Scientist: The target is the flagellar biosynthesis protein FliW from Arcobacteraceae: MYKIELPLLGFENIKELNIKTIDNNFSTLILNENKKLNINIVDISYFKKMNFNFNIDDEVLKKLHIHEQKDFKIYFCVVMQNPIEDSIVNLAAPILINEKHKLIGQYVIKNKIPKLLTTLKDNIL

The starting nanobody, numbered sequentially along its chain, is: DVQLVESGGGLVQPGGSLRLSCAASGFTSVIFGMGWFRQAPGKEREFIGAIIGLNGNIFYAVSVKGRFTISRDNSKNTLYLQMNSLRPEDTAVYYCAATTEVSFDLTTVKYYWGQGTLVTVSS

Folding the sequences together gives this model.
Amino acid sequence: MYKIELPLLGFENIKELNIKTIDNNFSTLILNENKKLNINIVDISYFKKMNFNFNIDDEVLKKLHIHEQKDFKIYFCVVMQNPIEDSIVNLAAPILINEKHKLIGQYVIKNKIPKLLTTLKDNIL
Amino acid sequence: DVQLVESGGGLVQPGGSLRLSCAASGFTSVIFGMGWFRQAPGKEREFIGAIIGLNGNIFYAVSVKGRFTISRDNSKNTLYLQMNSLRPEDTAVYYCAATTEVSFDLTTVKYYWGQGTLVTVSS
Repeated sequence: MYKIELPLLGFENIKELNIKTIDNNFSTLILNENKKLNINIVDISYFKKMNFNFNIDDEVLKKLHIHEQKDFKIYFCVVMQNPIEDSIVNLAAPILINEKHKLIGQYVIKNKIPKLLTTLKDNIL
Repeated sequence: DVQLVESGGGLVQPGGSLRLSCAASGFTSVIFGMGWFRQAPGKEREFIGAIIGLNGNIFYAVSVKGRFTISRDNSKNTLYLQMNSLRPEDTAVYYCAATTEVSFDLTTVKYYWGQGTLVTVSS
């Protein structure tokens, strides 16, 4: 059970969740098993190229008990499509997970980025 | 508050070796990349090499590949540059640089800079 320290957009009333690992790159956030309320996420390392940079606010890092890079992983929310390579990835609000402390939060990037959405296909090539 | 302190510069003969260190302190954010640059008299600052924090990949400029080795001690936020087979054209002020931006491309990030350490390679 992970504690949500920064609200998930659209799910601000959810305070805890479980995480199911699918493979090395993909996981599912389980918000409510009974209502099958899930969010798919992809690890930032899935992408070989990124054309933007961003900062993470010090206050956010503190809330998630992040002191160095190894303390956490960065994910993006994914809306799965068919075929899977057309799946839509939200770049504007990454998910930050501290596995050791079981903390999770959604961080809205403050600096201007080139695009808010992409597909799994665009970042594989 | 933020400080990058280089050490290990000095005078060395051609063919010699030198090891530079860079200690990072005062960062309240996470360091996502560190690297080395140099500037010879009358020339533009030149990229030497860097470690990308997200994946640990190390990149080197062609001019130093095979002669220079970058390593990092993450527990101390310390970056090292081992310089072997030094040549007179390696004479420069060497700068340590660090970024707190999340990126796979260290050519587009904002850097914090050290004051530099002078390396002189001369007979």

Colleague: All structures and binding effects here are computed predictions, not laboratory measurements.

Scientist: Is Phe104 to Leu, in the binder's CDR3, tolerated without loss of predicted affinity?

Colleague: Yes, and predicted affinity even improves. Phenylalanine lies against the target's Ile44, Lys48 and Met50, whereas leucine meets Phe47, Lys49 and Met50. The smaller, branched side chain may fit this target loop better. This variant becomes the template, the best design so far and the base for further substitutions.

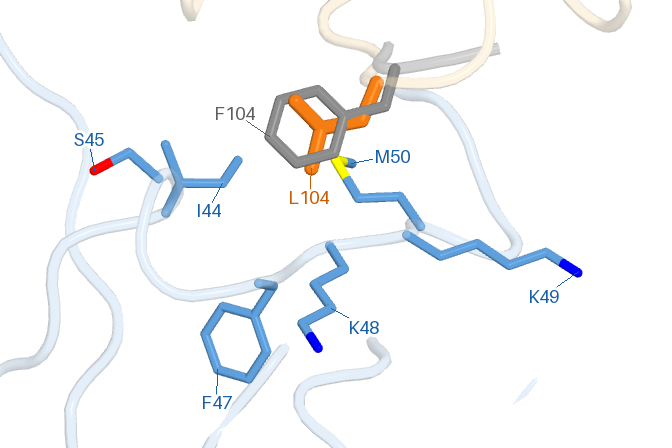
Binder Phe104 to Leu, with the old side chain gray, the new one orange, and target residues including Ile44, Phe47 and Met50 blue. Only one of the repeated predictions is pictured each time, with dashes for its possible hydrogen bonds; only those that persist from model to model count as bonds in the text.

Scientist: How should Leu54 to Lys in CDR2, with Leu104 to Ile, rank against the template?

Colleague: Far below it in predicted binding. In the template, binder Leu54 rests on the target's helical Ile44, and Leu104 on the loop around Met50. The variant has no reliable placement, so its contacts cannot explain the loss. A charge beside a hydrophobic residue or the altered branching at 104 could be responsible. The template stays.

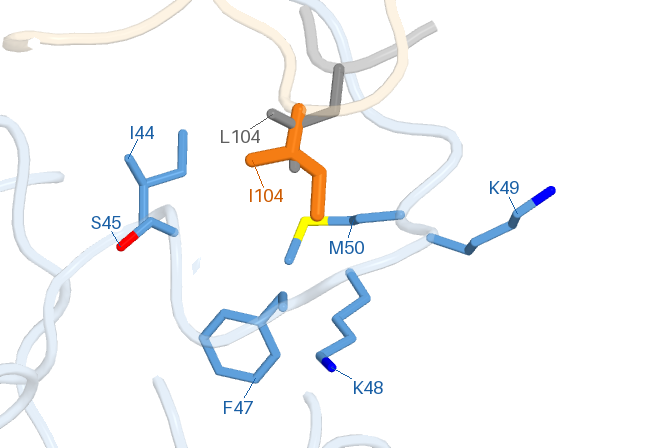
Binder Leu104 to Ile, with target Ile44, Phe47, Lys49 and Met50.

Scientist: Weaker or stronger: the binder with Thr28 to Lys in CDR1 and Gly53 to Tyr in CDR2?

Colleague: Stronger, as modelled. Thr28 hydrogen-bonds to target Asp58, which lysine only grazes. Tyrosine, however, settles against target Gln69, where glycine has little contact, and binder Leu54 now meets Gln69 too. The added packing may outweigh the lost bond, though neither substitution is tried alone. Both enter the template.

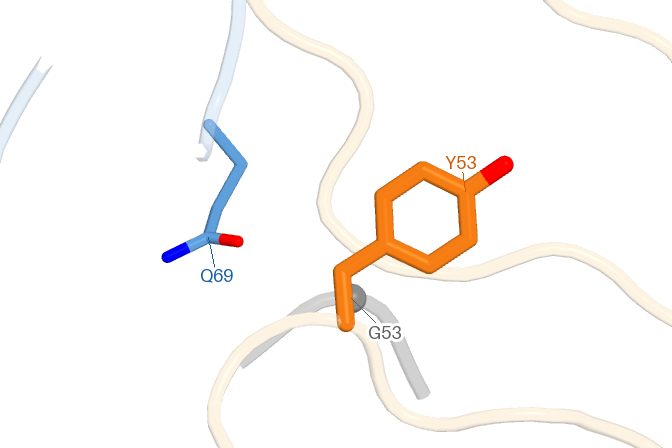
Binder Gly53 to Tyr, with target Gln69.

Scientist: Is binder Tyr53 to Leu predicted to strengthen or weaken binding?

Colleague: Neither; predicted binding stays about the same. Leucine only brushes target Gln69, so the tyrosine ring's closer contact seems dispensable. The template keeps Tyr53.

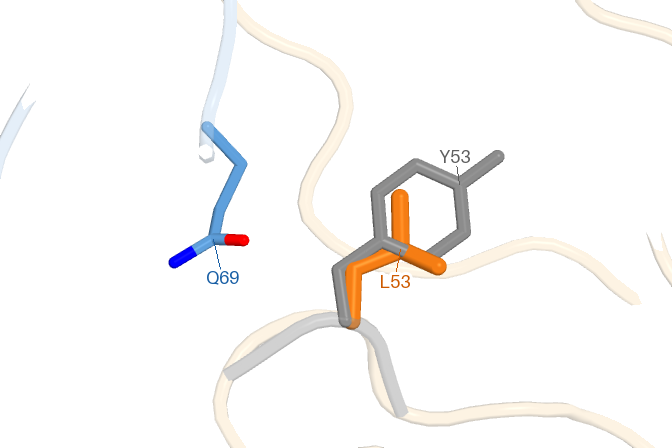
Binder Tyr53 to Leu, with target Gln69.

Scientist: Rate Ser29 to Arg in CDR1 with Leu104 to Phe: helps, hurts, or neutral?

Colleague: It hurts predicted binding. Serine lightly touches target Ile56, Asp58 and Leu61, while arginine forms a salt bridge with Asp58. Phenylalanine gains target Ile44 and Lys48 but loses Phe47. The first trial suggests that phenylalanine is the cost, though arginine's own effect is unresolved. Neither is kept.

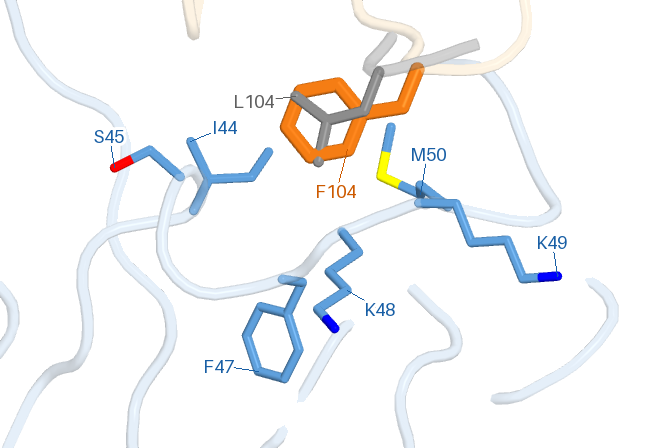
Binder Leu104 to Phe, with target Ile44, Phe47, Lys48 and Met50.

Scientist: How's binding affected by Ile31 to Thr in CDR1 together with Tyr53 to Asp?

Colleague: Negatively, in the prediction. Either residue at 31 only skims target Gln69, and aspartate sits against it as tyrosine does. Binder Leu54 loses its packing there, while Ser29 gains a hydrogen bond to target Asp58. The lost packing, or the cost of partly burying a charge, may account for the decline. The template is unchanged.

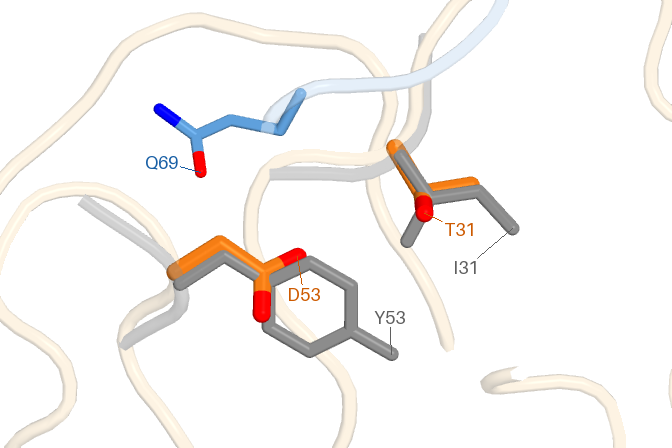
Binder Tyr53 to Asp and Ile31 to Thr, with target Gln69.

Scientist: Are Phe32 to Leu in CDR1 and Leu54 to Ile tolerated without loss of predicted affinity?

Colleague: Yes, and computed affinity rises. Leu32 retains target Gln69 and Phe72 but gives up Ile74. Binder position 54 goes from resting on target Ile44 and Gln69 to faint contact with those, Ser45 and Ile74. Meanwhile, binder Val30 gains target His67. Perhaps the pair lets CDR1 seat better, but the credit cannot be divided. Both are carried forward.

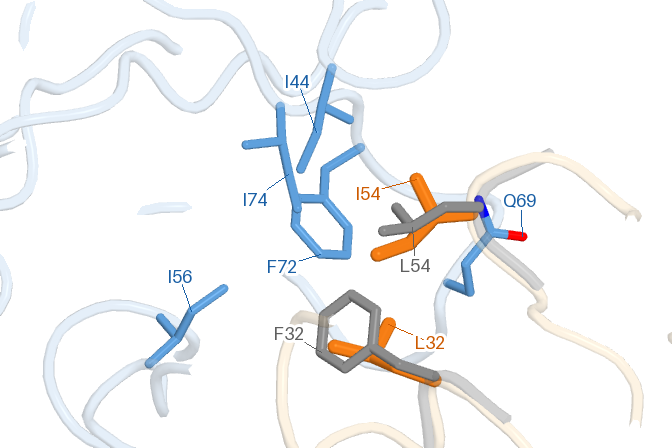
Binder Phe32 to Leu and Leu54 to Ile, with target Ile44, Gln69, Phe72 and Ile74.

Scientist: Where does Ile31 to His, with Val109 to Thr in CDR3, rank against the template?

Colleague: Far below it for predicted binding. Ile31 only grazes target Gln69, and Val109 target Asn53, and no dependable complex emerges for the variant. Such light contacts don't explain so large a loss. Both substitutions add polarity, which might disturb the binder's own loops. Neither is adopted.

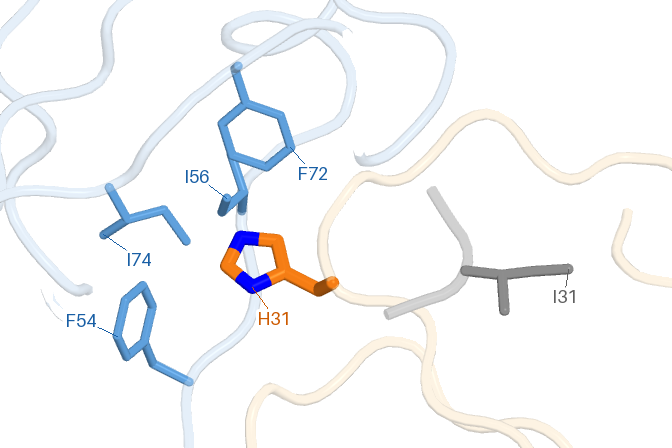
Binder Ile31 to His, overlaid on the template's pose, with target Phe54, Ile56, Phe72 and Ile74.

Scientist: Weaker or stronger: Val30 to His in CDR1 with Thr108 to Leu in CDR3?

Colleague: Much weaker, by prediction. Val30 nestles among target Leu61, Ile66, His67, Glu68 and Gln69, and Thr108 hydrogen-bonds to target Asn53 through both backbone and side chain. The variant's placement is uncertain, but histidine is bulkier and more polar than valine, and leucine lacks threonine's hydroxyl. Either could matter, and the template stands.

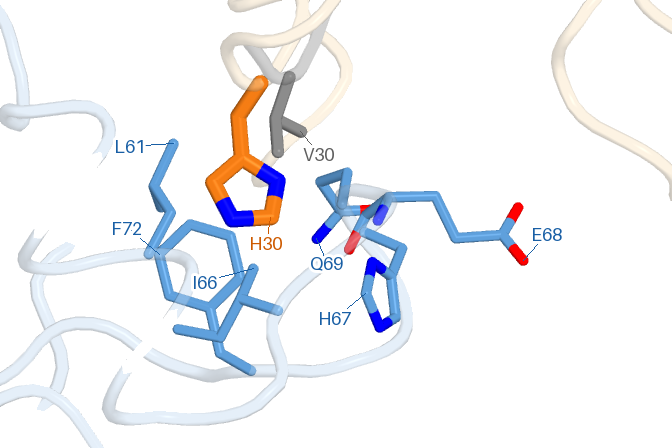
Binder Val30 to His, overlaid on the template's pose, with target Leu61, Ile66, His67 and Gln69.

Scientist: Is Ile54 to Leu, with Asp105 to Leu in CDR3, expected to strengthen or weaken binding?

Colleague: It is expected to weaken it greatly. Binder Ile54 has only glancing contacts, as Asp105 does with target Met50 and Asn53, and the variant cannot be placed with confidence. Earlier templates accommodate Leu54, which casts suspicion on Leu105, but the contacts offer no explanation. Both are dropped.

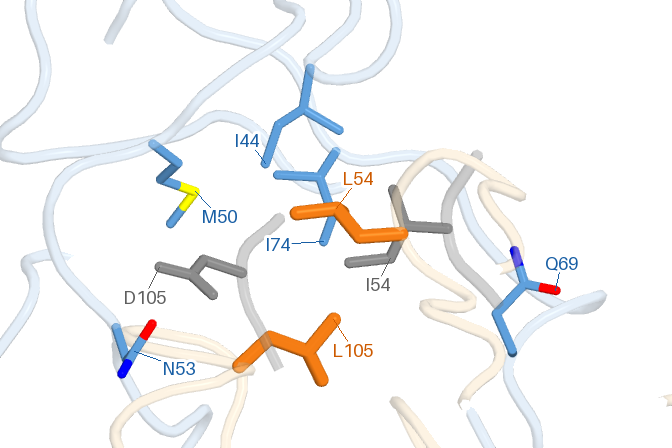
Binder Ile54 to Leu and Asp105 to Leu, overlaid on the template's pose, with target Ile44, Met50, Asn53 and Gln69.

Scientist: Rate Val102 to Ile with Ser103 to Asp, both in CDR3: helps, hurts, or neutral?

Colleague: It hurts modelled binding badly. Isoleucine keeps valine's backbone hydrogen bond with target Phe54 and its packing against Phe54, Ile56 and Ile74, and adds Met50. Aspartate still lies against target Asn53 but loses serine's hydrogen bond to it, and binder Val30 loses target His67. The missing bond, the new charge or the extra bulk at 102 could each contribute. The template remains as it is.

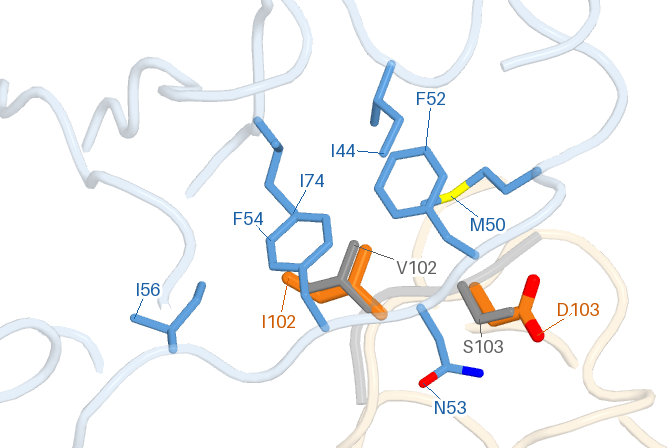
Binder Val102 to Ile and Ser103 to Asp, with target Met50, Asn53, Phe54, Ile56 and Ile74.

Scientist: How's binding affected by Ser29 to Gln plus Val30 to His in the binder?

Colleague: Very negatively, as computed. Position 29 remains peripheral, with glutamine just reaching target Asn55 and Asp58. Histidine keeps most of valine's neighbours and hydrogen-bonds to the backbone of target Ile66, His67 and Glu68, but no longer presses against Gln69. Those bonds may not repay the cost of taking a polar ring out of water, although glutamine could share the blame. Neither is retained.

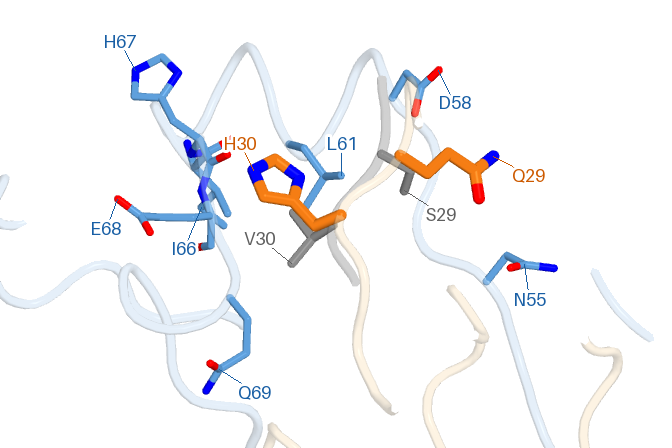
Binder Val30 to His and Ser29 to Gln, with target Asp58, Leu61, Ile66, His67 and Glu68.

Scientist: Does the binder tolerate Val30 to Asn with Tyr53 to Trp without loss of predicted affinity?

Colleague: No, predicted affinity falls sharply, and there is no trustworthy bound arrangement to inspect. Asparagine would put a polar amide where valine meets target Leu61 and Ile66, and tryptophan a larger ring beside target Gln69. This fits a nonpolar preference at 30 without isolating it. The template holds.

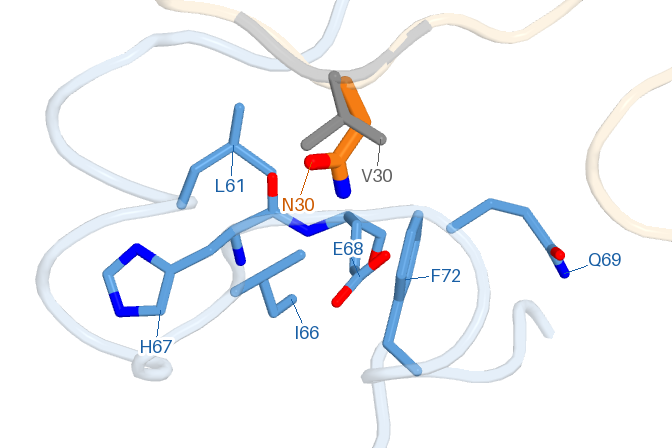
Binder Val30 to Asn, overlaid on the template's pose, with target Leu61, Ile66, His67 and Gln69.

Scientist: How should binder Val102 to Tyr rank against the template?

Colleague: Far below it in predicted binding, and here a single substitution is responsible. Valine fits against the target's hydrophobic Phe54, Ile56 and Ile74 while pairing its backbone with Phe54. The variant has no convincing docked position. Its large ring probably overfills the space and may disrupt that pairing. Val102 stays.

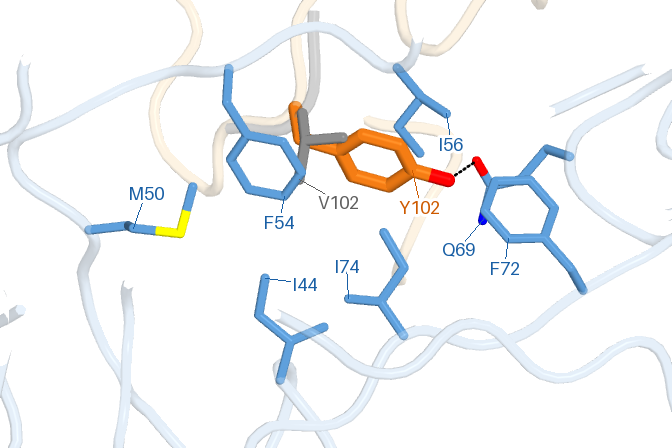
Binder Val102 to Tyr, with target Met50, Phe54, Ile56 and Ile74.

Scientist: Weaker or stronger: the binder with Val30 to Ser and Val102 to Phe?

Colleague: Far weaker, as predicted, again with no reliable placement. Serine offers less nonpolar surface to target Leu61 and Ile66. Phenylalanine lacks tyrosine's hydroxyl but brings similar bulk toward target Phe54, so crowding remains plausible, though the effects cannot be separated. Neither is kept.

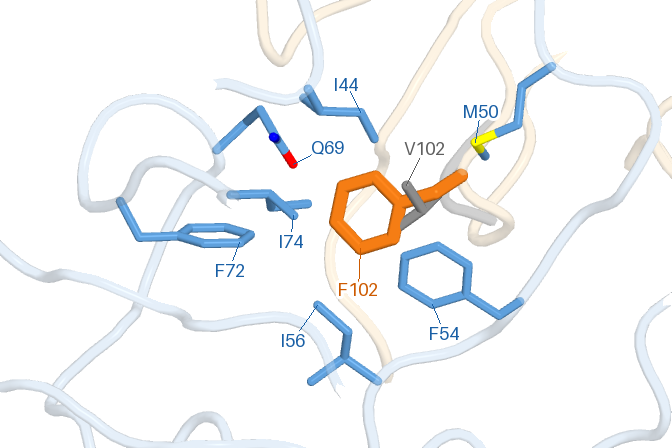
Binder Val102 to Phe, with target Met50, Phe54, Ile56 and Ile74.

Scientist: Which design ranks best overall?

Colleague: The one carrying Thr28 to Lys, Phe32 to Leu, Gly53 to Tyr, Leu54 to Ile and Phe104 to Leu. Its predicted binding is far better than the starting design's, with moderate confidence in the modelled interface.

Its sequence is: DVQLVESGGGLVQPGGSLRLSCAASGFKSVILGMGWFRQAPGKEREFIGAIIYINGNIFYAVSVKGRFTISRDNSKNTLYLQMNSLRPEDTAVYYCAATTEVSLDLTTVKYYWGQGTLVTVSS

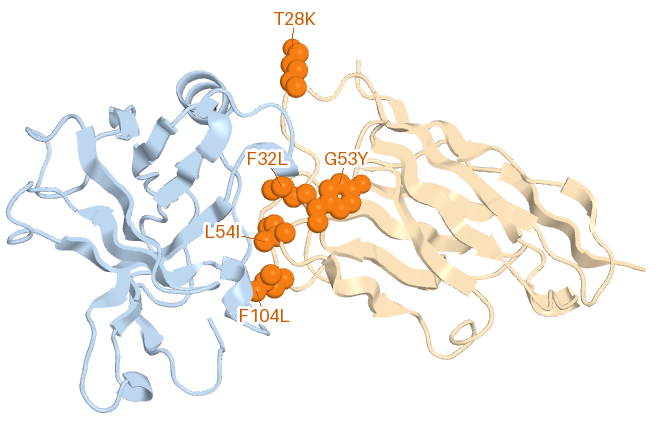
The whole final complex, with the target pale blue, the binder pale orange, and side chains that differ from the start as orange spheres.

Scientist: What does this target want from a binder?

Colleague: The predictions favor compact hydrophobic side chains at the main contacts. Binder Val102 sits against target Phe54, Ile56 and Ile74, with a backbone bond to Phe54. Binder Leu104 meets target Phe47, Lys49 and Met50, and binder Val30 lies by target Leu61 and the stretch from Ile66 to Gln69. Single substitutions support the choices at 102 and 104, while the case for Val30 rests on paired ones.

Around target Asn53, the favored design keeps hydrogen bonds from the binder's small hydroxyl-bearing Ser103 and Thr108, with Glu101 alongside. Binder Leu32 and Tyr53 cover target Gln69, although leucine does about as well at 53.

The predictions argue against aromatic rings at binder positions 102 and 104 and, less certainly, against polar residues at 30 or 31, aspartate at 53 or 103, and lysine at 54. They also suggest caution with lightly contacting residues such as binder Asp105, and show that an added salt bridge or hydrogen bond does not ensure better predicted binding.